The starting design is an antibody Fv, modelled with its heavy-chain loops lying across helices and strands of its target, a sensory transduction regulator from Bacillales. All structures and outcomes here are computed rather than measured, and real binding may differ.

Target sequence: MLPDLVHARHLAQLGLLKDILDETGLATNLLEKSEAIPLHVLMAGFQEDKKGRERFLHFSFLPLNDEEIGAIQLLQIYSTLPFHLQEGRRGEVASLLLEINTRLPIGHFGINEQNELHYRYVYSIPATSTFESEEVLEILSLFVYMCDMFAEHVELVASGEADAEQVIQALR

Starting design: VH: QVQLVQSGAEVKKPGASVKVSCKAFGYYFLFGTIHWVRQAPGQGLEWVGWIQVYNEITKYAQKFQGRVTMTRDTSISTAYMELSRLRSDDTAVYYCARLMKKESSKFLDVWGQGTMVTVSS VL: DIQMTQSPSSVSASVGDRVTIACRASQDISNYLNWYQQRPGKAPQLLIYAASNLESGVPSRFSGSGSGTDFTLTINSLQPEDFATYYCQQEYSTLWTFGGGTKLEIK

Computed backbone of the complex, before any changes:
């Protein structure tokens, strides 16, 4: 369980990130920790994909044991993909994701406990520092670019429209 | 300061095309959406469409489908609107404007200075 | 398409007057309505979003009200710089439309 002071610091840092993102015109919402929400979360609405589906970015600080890892803070950037994994397709998608993830300069695609497809990156920041606007915006642009580069490949396999082997061959 | 600066006035003949530019300053252009709005002399505002900058997805008013193309060059933070097969009733000032979102609302908070396009024989 | 009808098309008023401008949508648009001001020879500027929220830097003499199909822009204590044309605009649909405009002239 993290101290209240650490949670307050995380909230302040997410507030600074919110200010940076608000200047770009993205819609943001800062959700404070509560009984229903175990960590403070900043949400940002991101632009539509080709099929008109809006995407959301979630930002939260990962809890760290400061006795062992005290020099850094870890910001998780997380986006659920705007399509679902059809029943029986988990194995095929997992094979595709293994191939895709070896090509990524940051982050990874995954499947969570609720069978939701996502893209996740953990961004490290020095414990004594705060956000630098140009740096964080470039990281976010790379994040969304990488996510969108492979999202259609993942969707073809997740929907059953193509097998992983077919899509992997096309990527080569 | 957030600012949109448009290209200069154009005079064209019927049947030609025109390409208006809109250079953005003071915000992260890649995450933005640019709307285009025109105004014929003495007339009201008419929405033309928008372009999402990062992936170049567009939406056009029905009236302009097939004649308008919106593009952008992210390396110079510039959006473009091209209107083809010009006719005299395309004579107007063409504005670009930045989409801003606040909660569930959307609006145009920063406008370019406008570009006069005159179509005459 | 959602049609936006403004009335009156023009109005003459004196400095200090209270002016009301109406905007009607052809269908229910909830509160997804914006108001813009355009001074002569200038680009439009946002005044009000979501029917009633003043944009930063807009004088408090401006107010917006309404929901559904009927909306109102009110200017209390009219000033000389308020000589302009006013446009409503709906963002309820993905296809945006503007009202025809209301030209405010100073007597």
């Amino acid at each position: 369980m993290l101290p209240d002071l650490v949670h307050a610091r995380h909230l302040a840092q997410l507030g600074l990130l919110k200010d940076i993102l608000d200047e770009t015109g993205l819609a943001t919402n800062l959700l404070e920790k509560s009984e229903a929400i175990p960590l403070h979360v900043l949400m940002a609405g991101f632009q539509e994909d080709k099929k008109g589906r809006e995407r959301f970015l979630h930002f939260s600080f990962l809890p760290l044991n400061d006795e062992e890892i005290g020099a850094i803070q870890l910001l998780q950037i997380y986006s659920t993909l705007p399509f679902h994994l059809q029943e029986g397709r988990r194995g095929e998608v997992a094979s595709l994701l293994l191939e895709i993830n070896t090509r990524l300069p940051i982050g990874h695609f995954g499947i969570n406990e609720q069978n939701e497809l996502h893209y996740r990156y953990v961004y490290s920041i020095p414990a004594t520092s705060t956000f630098e606007s140009e740096e964080v915006l470039e990281i976010l642009s790379l994040f969304v670019y990488m996510c969108d580069m492979f999202a259609e490949h993942v969707e073809l396999v997740a929907s059953g429209e193509a097998d992983a082997e077919q899509v992997i061959q096309a990527l080569r | 300061q957030v600012q949109l600066v448009q290209s200069g006035a154009e005079v064209k003949k019927p049947g030609a095309s025109v390409k208006v530019s809109c250079k953005a300053f003071g915000y992260y252009f890649l995450f933005g959406t640019i709307h285009w709005v025109r105004q014929a002399p003495g007339q009201g505002l008419e929405w033309v469409g928008w372009i999402q900058v990062y992936n170049e997805i567009t939406k056009y008013a029905q009236k302009f489908q097939g004649r308008v193309t919106m593009t952008r060059d992210t390396s110079i933070s510039t959006a473009y609107m091209e209107l083809s097969r010009l006719r005299s009733d395309d004579t107007a000032v063409y504005y670009c404007a930045r989409l801003m979102k606040k909660e569930s609302s959307k609006f145009l908070d920063v406008w370019g200075q406008g570009t006069m396009v005159t179509v005459s024989s | 398409d959602i049609q936006m009808t403004q009335s009156p098309s023009s109005v003459s008023a004196s400095v200090g007057d209270r002016v009301t401008i109406a905007c009607r949508a052809s269908q229910d648009i909830s509160n997804y309505l914006n108001w813009y001001q355009q001074r002569p020879g200038k680009a439009p500027q946002l005044l009000i979003y979501a029917a009633s929220n003043l944009e930063s830097g807009v004088p408090s003499r401006f107010s917006g009200s309404g929901s559904g199909t009927d909306f109102t822009l009110t200017i209390n204590s009219l000033q000389p710089e308020d000589f302009a044309t006013y446009y409503c605009q709906q963002e309820y649909s993905t296809l945006w439309t503007f009202g025809g405009g209301t030209k405010l002239e100073i007597k």

Numbering runs sequentially along each chain, not by an antibody scheme, and binder residues are marked heavy or light. In CDR-H1, heavy Phe31 rests among target Thr24, Phe46, Leu137, Leu140 and Ser141, with heavy Tyr28 alongside. Heavy Thr33 and the backbones of heavy Phe31 and Gly32 hydrogen-bond to target Gln47. In CDR-H2, heavy Gln52 and Asn55 bond to the backbone of target Glu48, while heavy Tyr54 reaches from that strand to a helix. CDR-H3 meets target Glu23 through heavy Arg98 and target Gly25 through heavy Met100. Each mutant is compared with the parent, meaning the best design so far.

For the mutant heavy Tyr27 to Val, predicted affinity is down. The tyrosine, in CDR-H1, only grazes target Glu23, yet the mutant cannot be placed reliably on the target. So faint a contact hardly explains the loss; the ring may instead help shape its own loop.

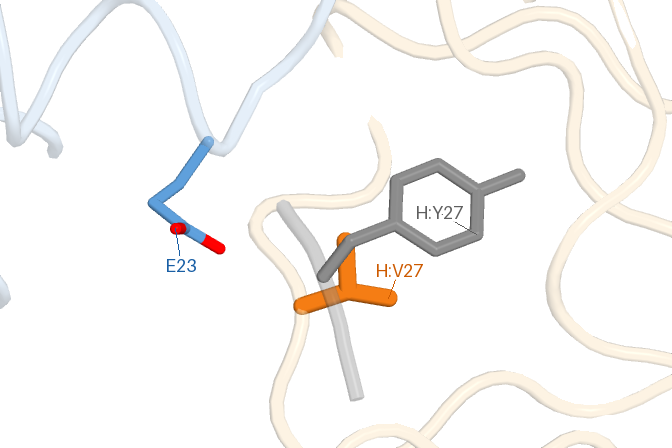
Heavy Tyr27 to Val near target Glu23, with the old side chain gray, the new one orange and the target blue. The close-ups each come from a single predicted structure, whose polar contacts are dashed; only those that persist from model to model count as bonds in the text.

If heavy Tyr27 to Ala and heavy Tyr28 to Lys are made together, the parent is expected to remain the better binder. Heavy Tyr28 lies against target Leu137 and hydrogen-bonds to target Ser141. A flexible, charged lysine is plausibly a poor partner for leucine, but the mutant's position is uncertain and the edits cannot be judged separately.

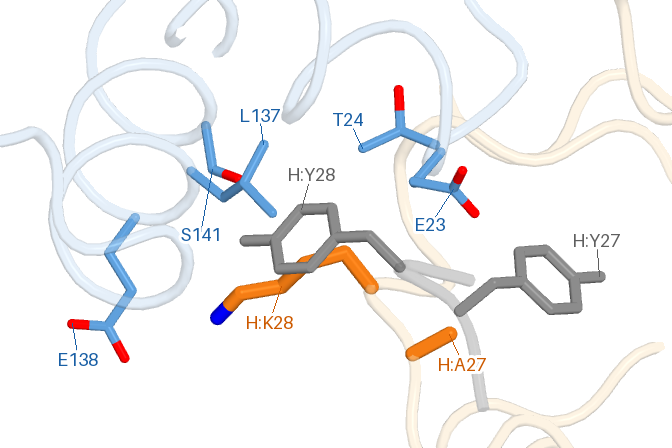
Heavy Tyr27 to Ala and Tyr28 to Lys, with target Glu23, Leu137 and Ser141.

With heavy Met100 to Ile, computed binding comes out weaker than the parent's. Methionine lies against target Gly25, where the absence of a side chain exposes the loop backbone. No dependable pose emerges for the mutant, but isoleucine, shorter and branched near its base, may be less able to follow that surface.

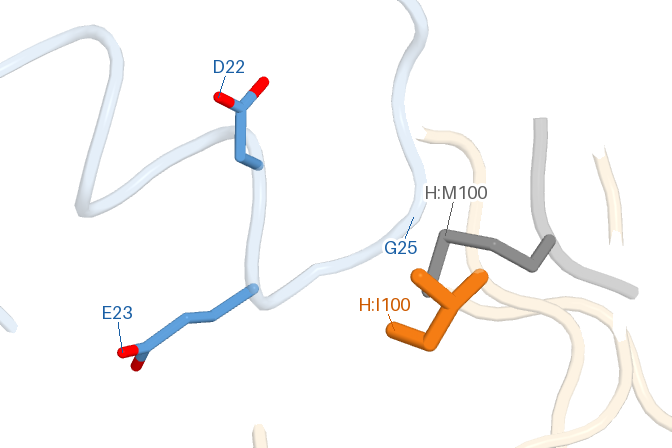
Heavy Met100 to Ile, with target Asp22, Glu23 and Gly25.

Upon changing heavy Phe31 to Met, the complex is predicted to form less readily. The ring occupies a largely hydrophobic patch around target Phe46, Leu137 and Leu140, and without it the binding geometry is unresolved. Since methionine is also nonpolar, the patch probably calls for aromatic breadth and rigidity as well.

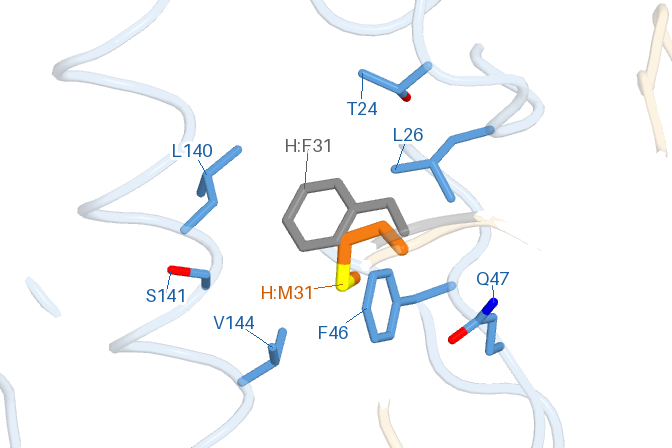
Heavy Phe31 to Met, laid onto the parent's pose, with target Thr24, Phe46, Leu140 and Ser141.

For heavy Ile57 to Gln, modelled affinity falls. This CDR-H2 isoleucine leans on target Lys50, whose long carbon chain can serve as a nonpolar surface despite its charged tip. Polar glutamine may suit that surface less well, though its own contacts cannot be assigned.

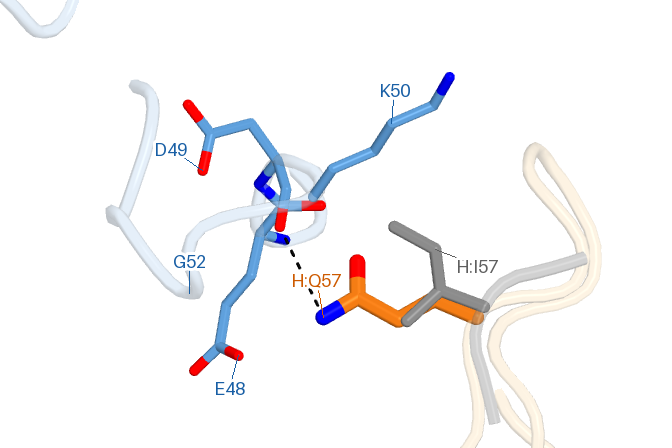
Heavy Ile57 to Gln, with target Glu48, Asp49 and Lys50.

If heavy Met100 to Tyr goes ahead, the parent keeps the predicted advantage. A rigid ring replaces the flexible chain at target Gly25, and the mutant finds no convincing placement. Taken with isoleucine, this suggests that the site prefers a slender, adaptable side chain.

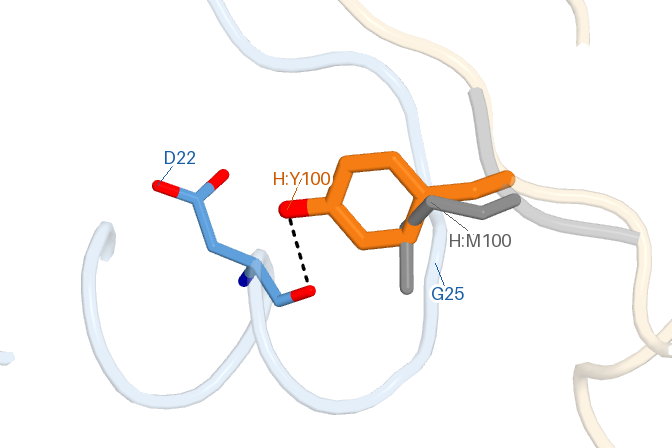
Heavy Met100 to Tyr, with target Asp22 and Gly25.

With heavy Gly32 to Tyr and heavy Tyr54 to His, predicted binding comes out weaker. In the parent, the glycine backbone bonds to target Gln47, while the tyrosine touches target Phe46, Gln47, Val144 and Asp148 and hydrogen-bonds to target Arg55 and Asp148. The mutant's contacts are unknown. Added bulk could crowd CDR-H1, the smaller and more polar histidine could pack poorly, or both.

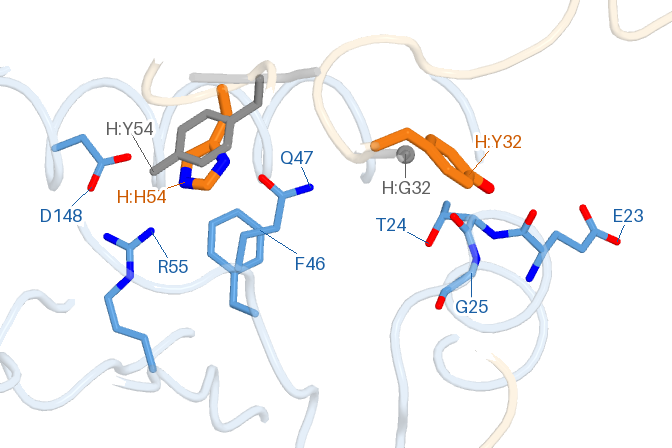
Heavy Gly32 to Tyr and Tyr54 to His, with target Phe46, Gln47, Arg55 and Asp148.

Upon changing heavy Tyr28 to Val, the complex is expected to form less readily. Here the position changes alone, so the loss belongs to it. There is no trustworthy pose to inspect, but valine probably lacks the reach to cover target Leu137, and it has no hydroxyl to offer target Ser141.

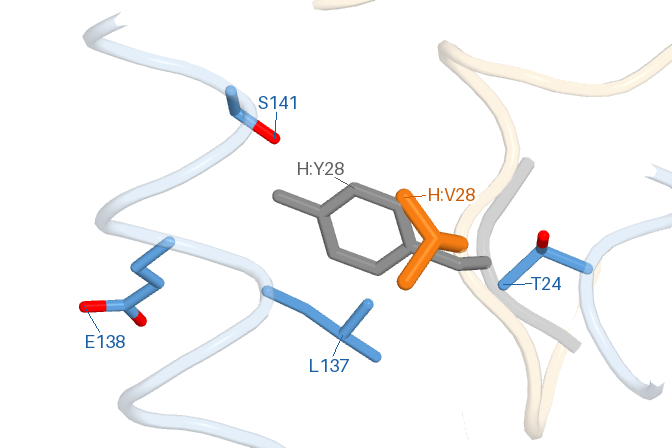
Heavy Tyr28 to Val, with target Leu137, Glu138 and Ser141.

For heavy Tyr28 to Ser with heavy Leu30 to Lys, computed affinity is down. The tyrosine covers target Leu137, whereas the leucine only brushes target Gln47 and Ser141. Losing the ring would fit the valine result, but with paired edits and an uncertain placement, the lysine's share is unknown.

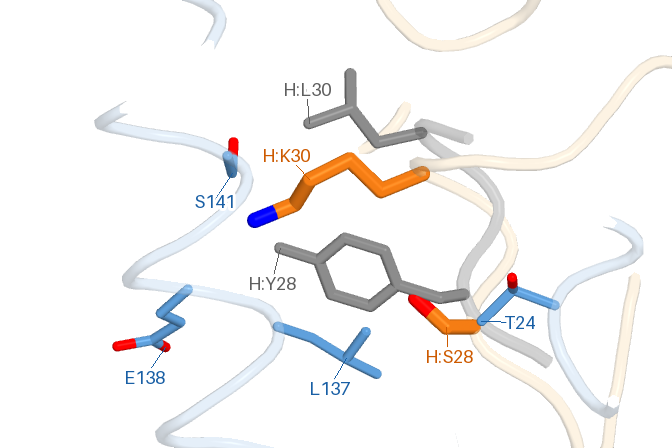
Heavy Tyr28 to Ser and Leu30 to Lys, with target Leu137, Glu138 and Ser141.

If heavy Tyr54 to Phe goes ahead, the parent is predicted to be far outperformed as a binder. Removing the hydroxyl gives up the hydrogen bonds to target Arg55 and Asp148. The ring keeps target Phe46 and Val144, and trades its packing against target Gln47 and Asp148 for Ser141 and Tyr145. Heavy Thr33 also loses its bond to target Gln47.

A likely reading is that a wholly nonpolar ring settles better against this helix. Interface hydrogen bonds must repay the cost of stripping water from their partners, so they are not always a net gain. This mutant becomes the parent.

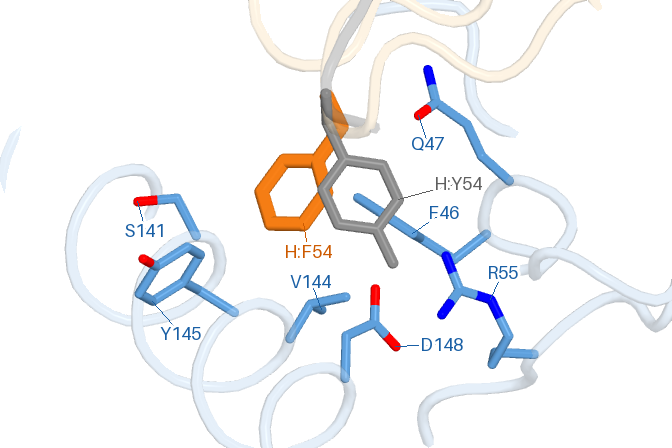
Heavy Tyr54 to Phe, with target Phe46, Arg55, Ser141, Val144, Tyr145 and Asp148.

With heavy Leu30 to Lys and heavy Gly32 to Ser, modelled binding comes out stronger than the parent's. Lysine skims target Gln47 and Ser141 just as leucine does, and serine keeps the backbone bond to target Gln47. The difference appears nearby, where heavy Tyr28 gains a hydrogen bond to the backbone of target Leu137. CDR-H1 may sit a little differently, though neither edit can be credited alone. Both are carried forward.

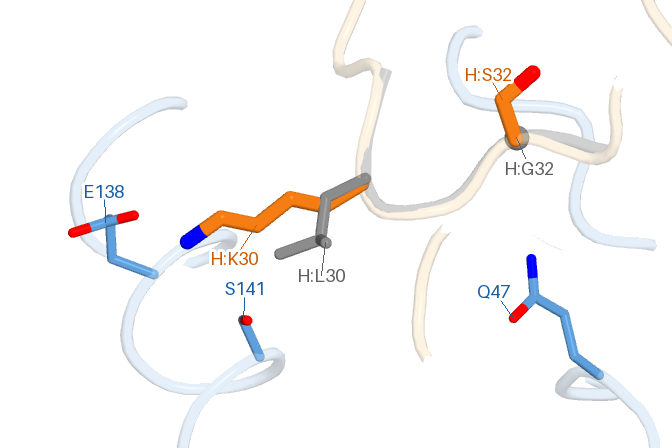
Heavy Leu30 to Lys and Gly32 to Ser, with target Gln47, Glu138 and Ser141.

Upon changing heavy Ser32 to Lys and heavy Val53 to Leu, the complex is predicted to form far less readily. Both parent residues adjoin target Gln47, the serine bonding through its backbone and the valine making only glancing contact. The mutant has no well-defined pose. Larger side chains may crowd this spot, and either edit could be responsible.

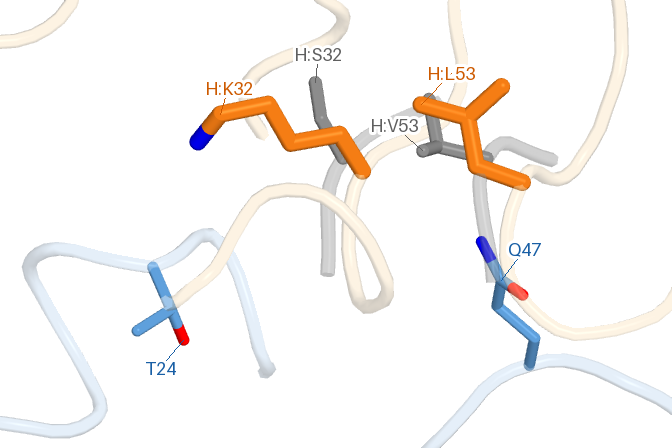
Heavy Ser32 to Lys and Val53 to Leu, with target Thr24 and Gln47.

For heavy Lys102 to Arg, predicted affinity is about level. The edit preserves a positive charge in CDR-H3, and neither side chain holds a lasting contact with the target. The bond from heavy Tyr28 to the target Leu137 backbone disappears at no evident cost. The parent is kept.

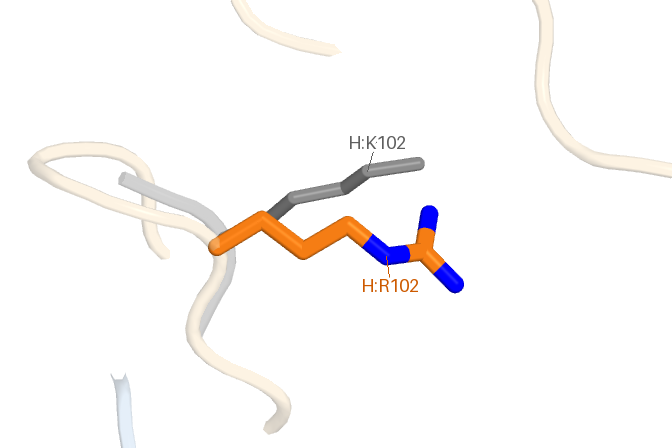
Heavy Lys102 to Arg, with no target residue close enough to draw.

If light Leu95 to Pro goes ahead, the parent is expected to be outperformed as a binder. Neither residue at this CDR-L3 position engages the target steadily, and heavy Tyr28 loses its bond to the target Leu137 backbone, so the contacts do not explain the gain. Proline restricts backbone motion and might steady the loop beside the heavy chain. The edit is carried forward.

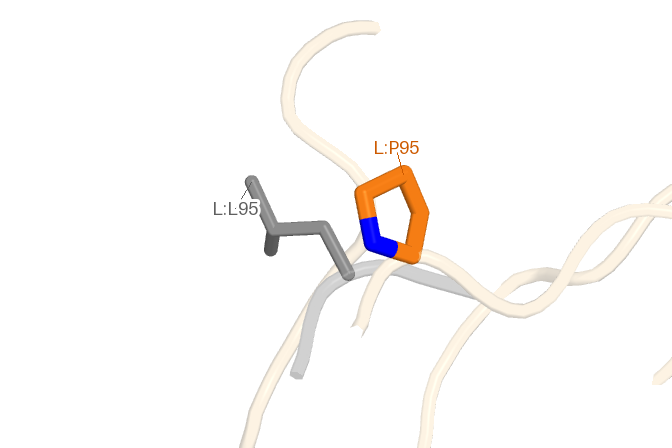
Light Leu95 to Pro, with no target residue close enough to draw.

With heavy Gln52 to Asn, computed binding comes out far weaker than the parent's. Glutamine lies along target Gln47 and Glu48 and hydrogen-bonds to the latter's backbone. Asparagine still touches target Gln47 and now bonds to it, but loses target Glu48 altogether. It carries the same amide on a chain one carbon shorter, which suggests that reaching the strand backbone is what matters.

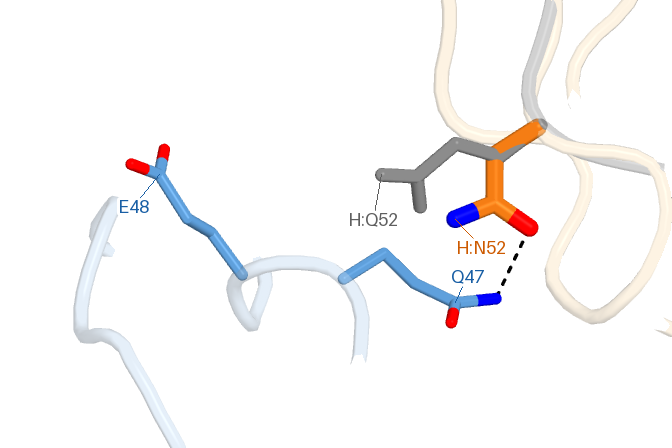
Heavy Gln52 to Asn, with target Gln47 and Glu48.

The best design of the series combines heavy Leu30 to Lys, heavy Gly32 to Ser, heavy Tyr54 to Phe and light Leu95 to Pro. It is predicted to bind far better than the start, and its interface is modelled with confidence.

Final design: VH: QVQLVQSGAEVKKPGASVKVSCKAFGYYFKFSTIHWVRQAPGQGLEWVGWIQVFNEITKYAQKFQGRVTMTRDTSISTAYMELSRLRSDDTAVYYCARLMKKESSKFLDVWGQGTMVTVSS VL: DIQMTQSPSSVSASVGDRVTIACRASQDISNYLNWYQQRPGKAPQLLIYAASNLESGVPSRFSGSGSGTDFTLTINSLQPEDFATYYCQQEYSTPWTFGGGTKLEIK

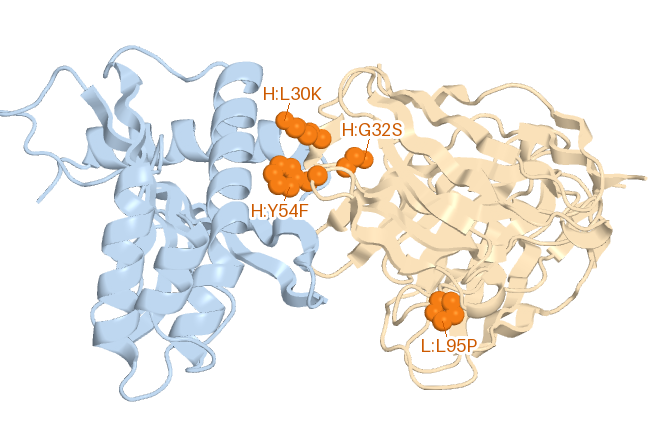
The whole final complex, with the target pale blue, the binder pale orange and side chains that differ from the start as orange spheres.

Against this target, the predictions favor aromatic rings on the surface formed by target Phe46 and the helix running through target Leu137 and Tyr145. That means tyrosine at heavy 28 and phenylalanine at heavy 31 and 54. Along the target strand they favor well-placed polar groups: heavy Gln52 and Asn55 bonding to the backbone of target Glu48, and the backbones of heavy 31 and 32 bonding to target Gln47.

Around this core, they favor nonpolar heavy Ile57 against target Asp49 and Lys50, and flexible heavy Met100 against target Gly25. In the final model, heavy Arg98 also bonds to the backbone of target Glu23, while heavy Lys101 meets target Gly25 and Ala27 and forms a salt bridge with target Glu54, though neither position is tested by an edit. Heavy Lys30 and Ser32 are favored as a pair, and light Pro95 is favored despite having no steady target contact.

The predictions argue against removing the rings at heavy 27, 28 or 31, restoring the hydroxyl at heavy 54, shortening heavy 52, making heavy 57 polar, or putting a branched or aromatic residue at heavy 100. More tentatively, since the evidence comes from paired edits, they favor keeping heavy 32 and 53 small where they meet target Gln47.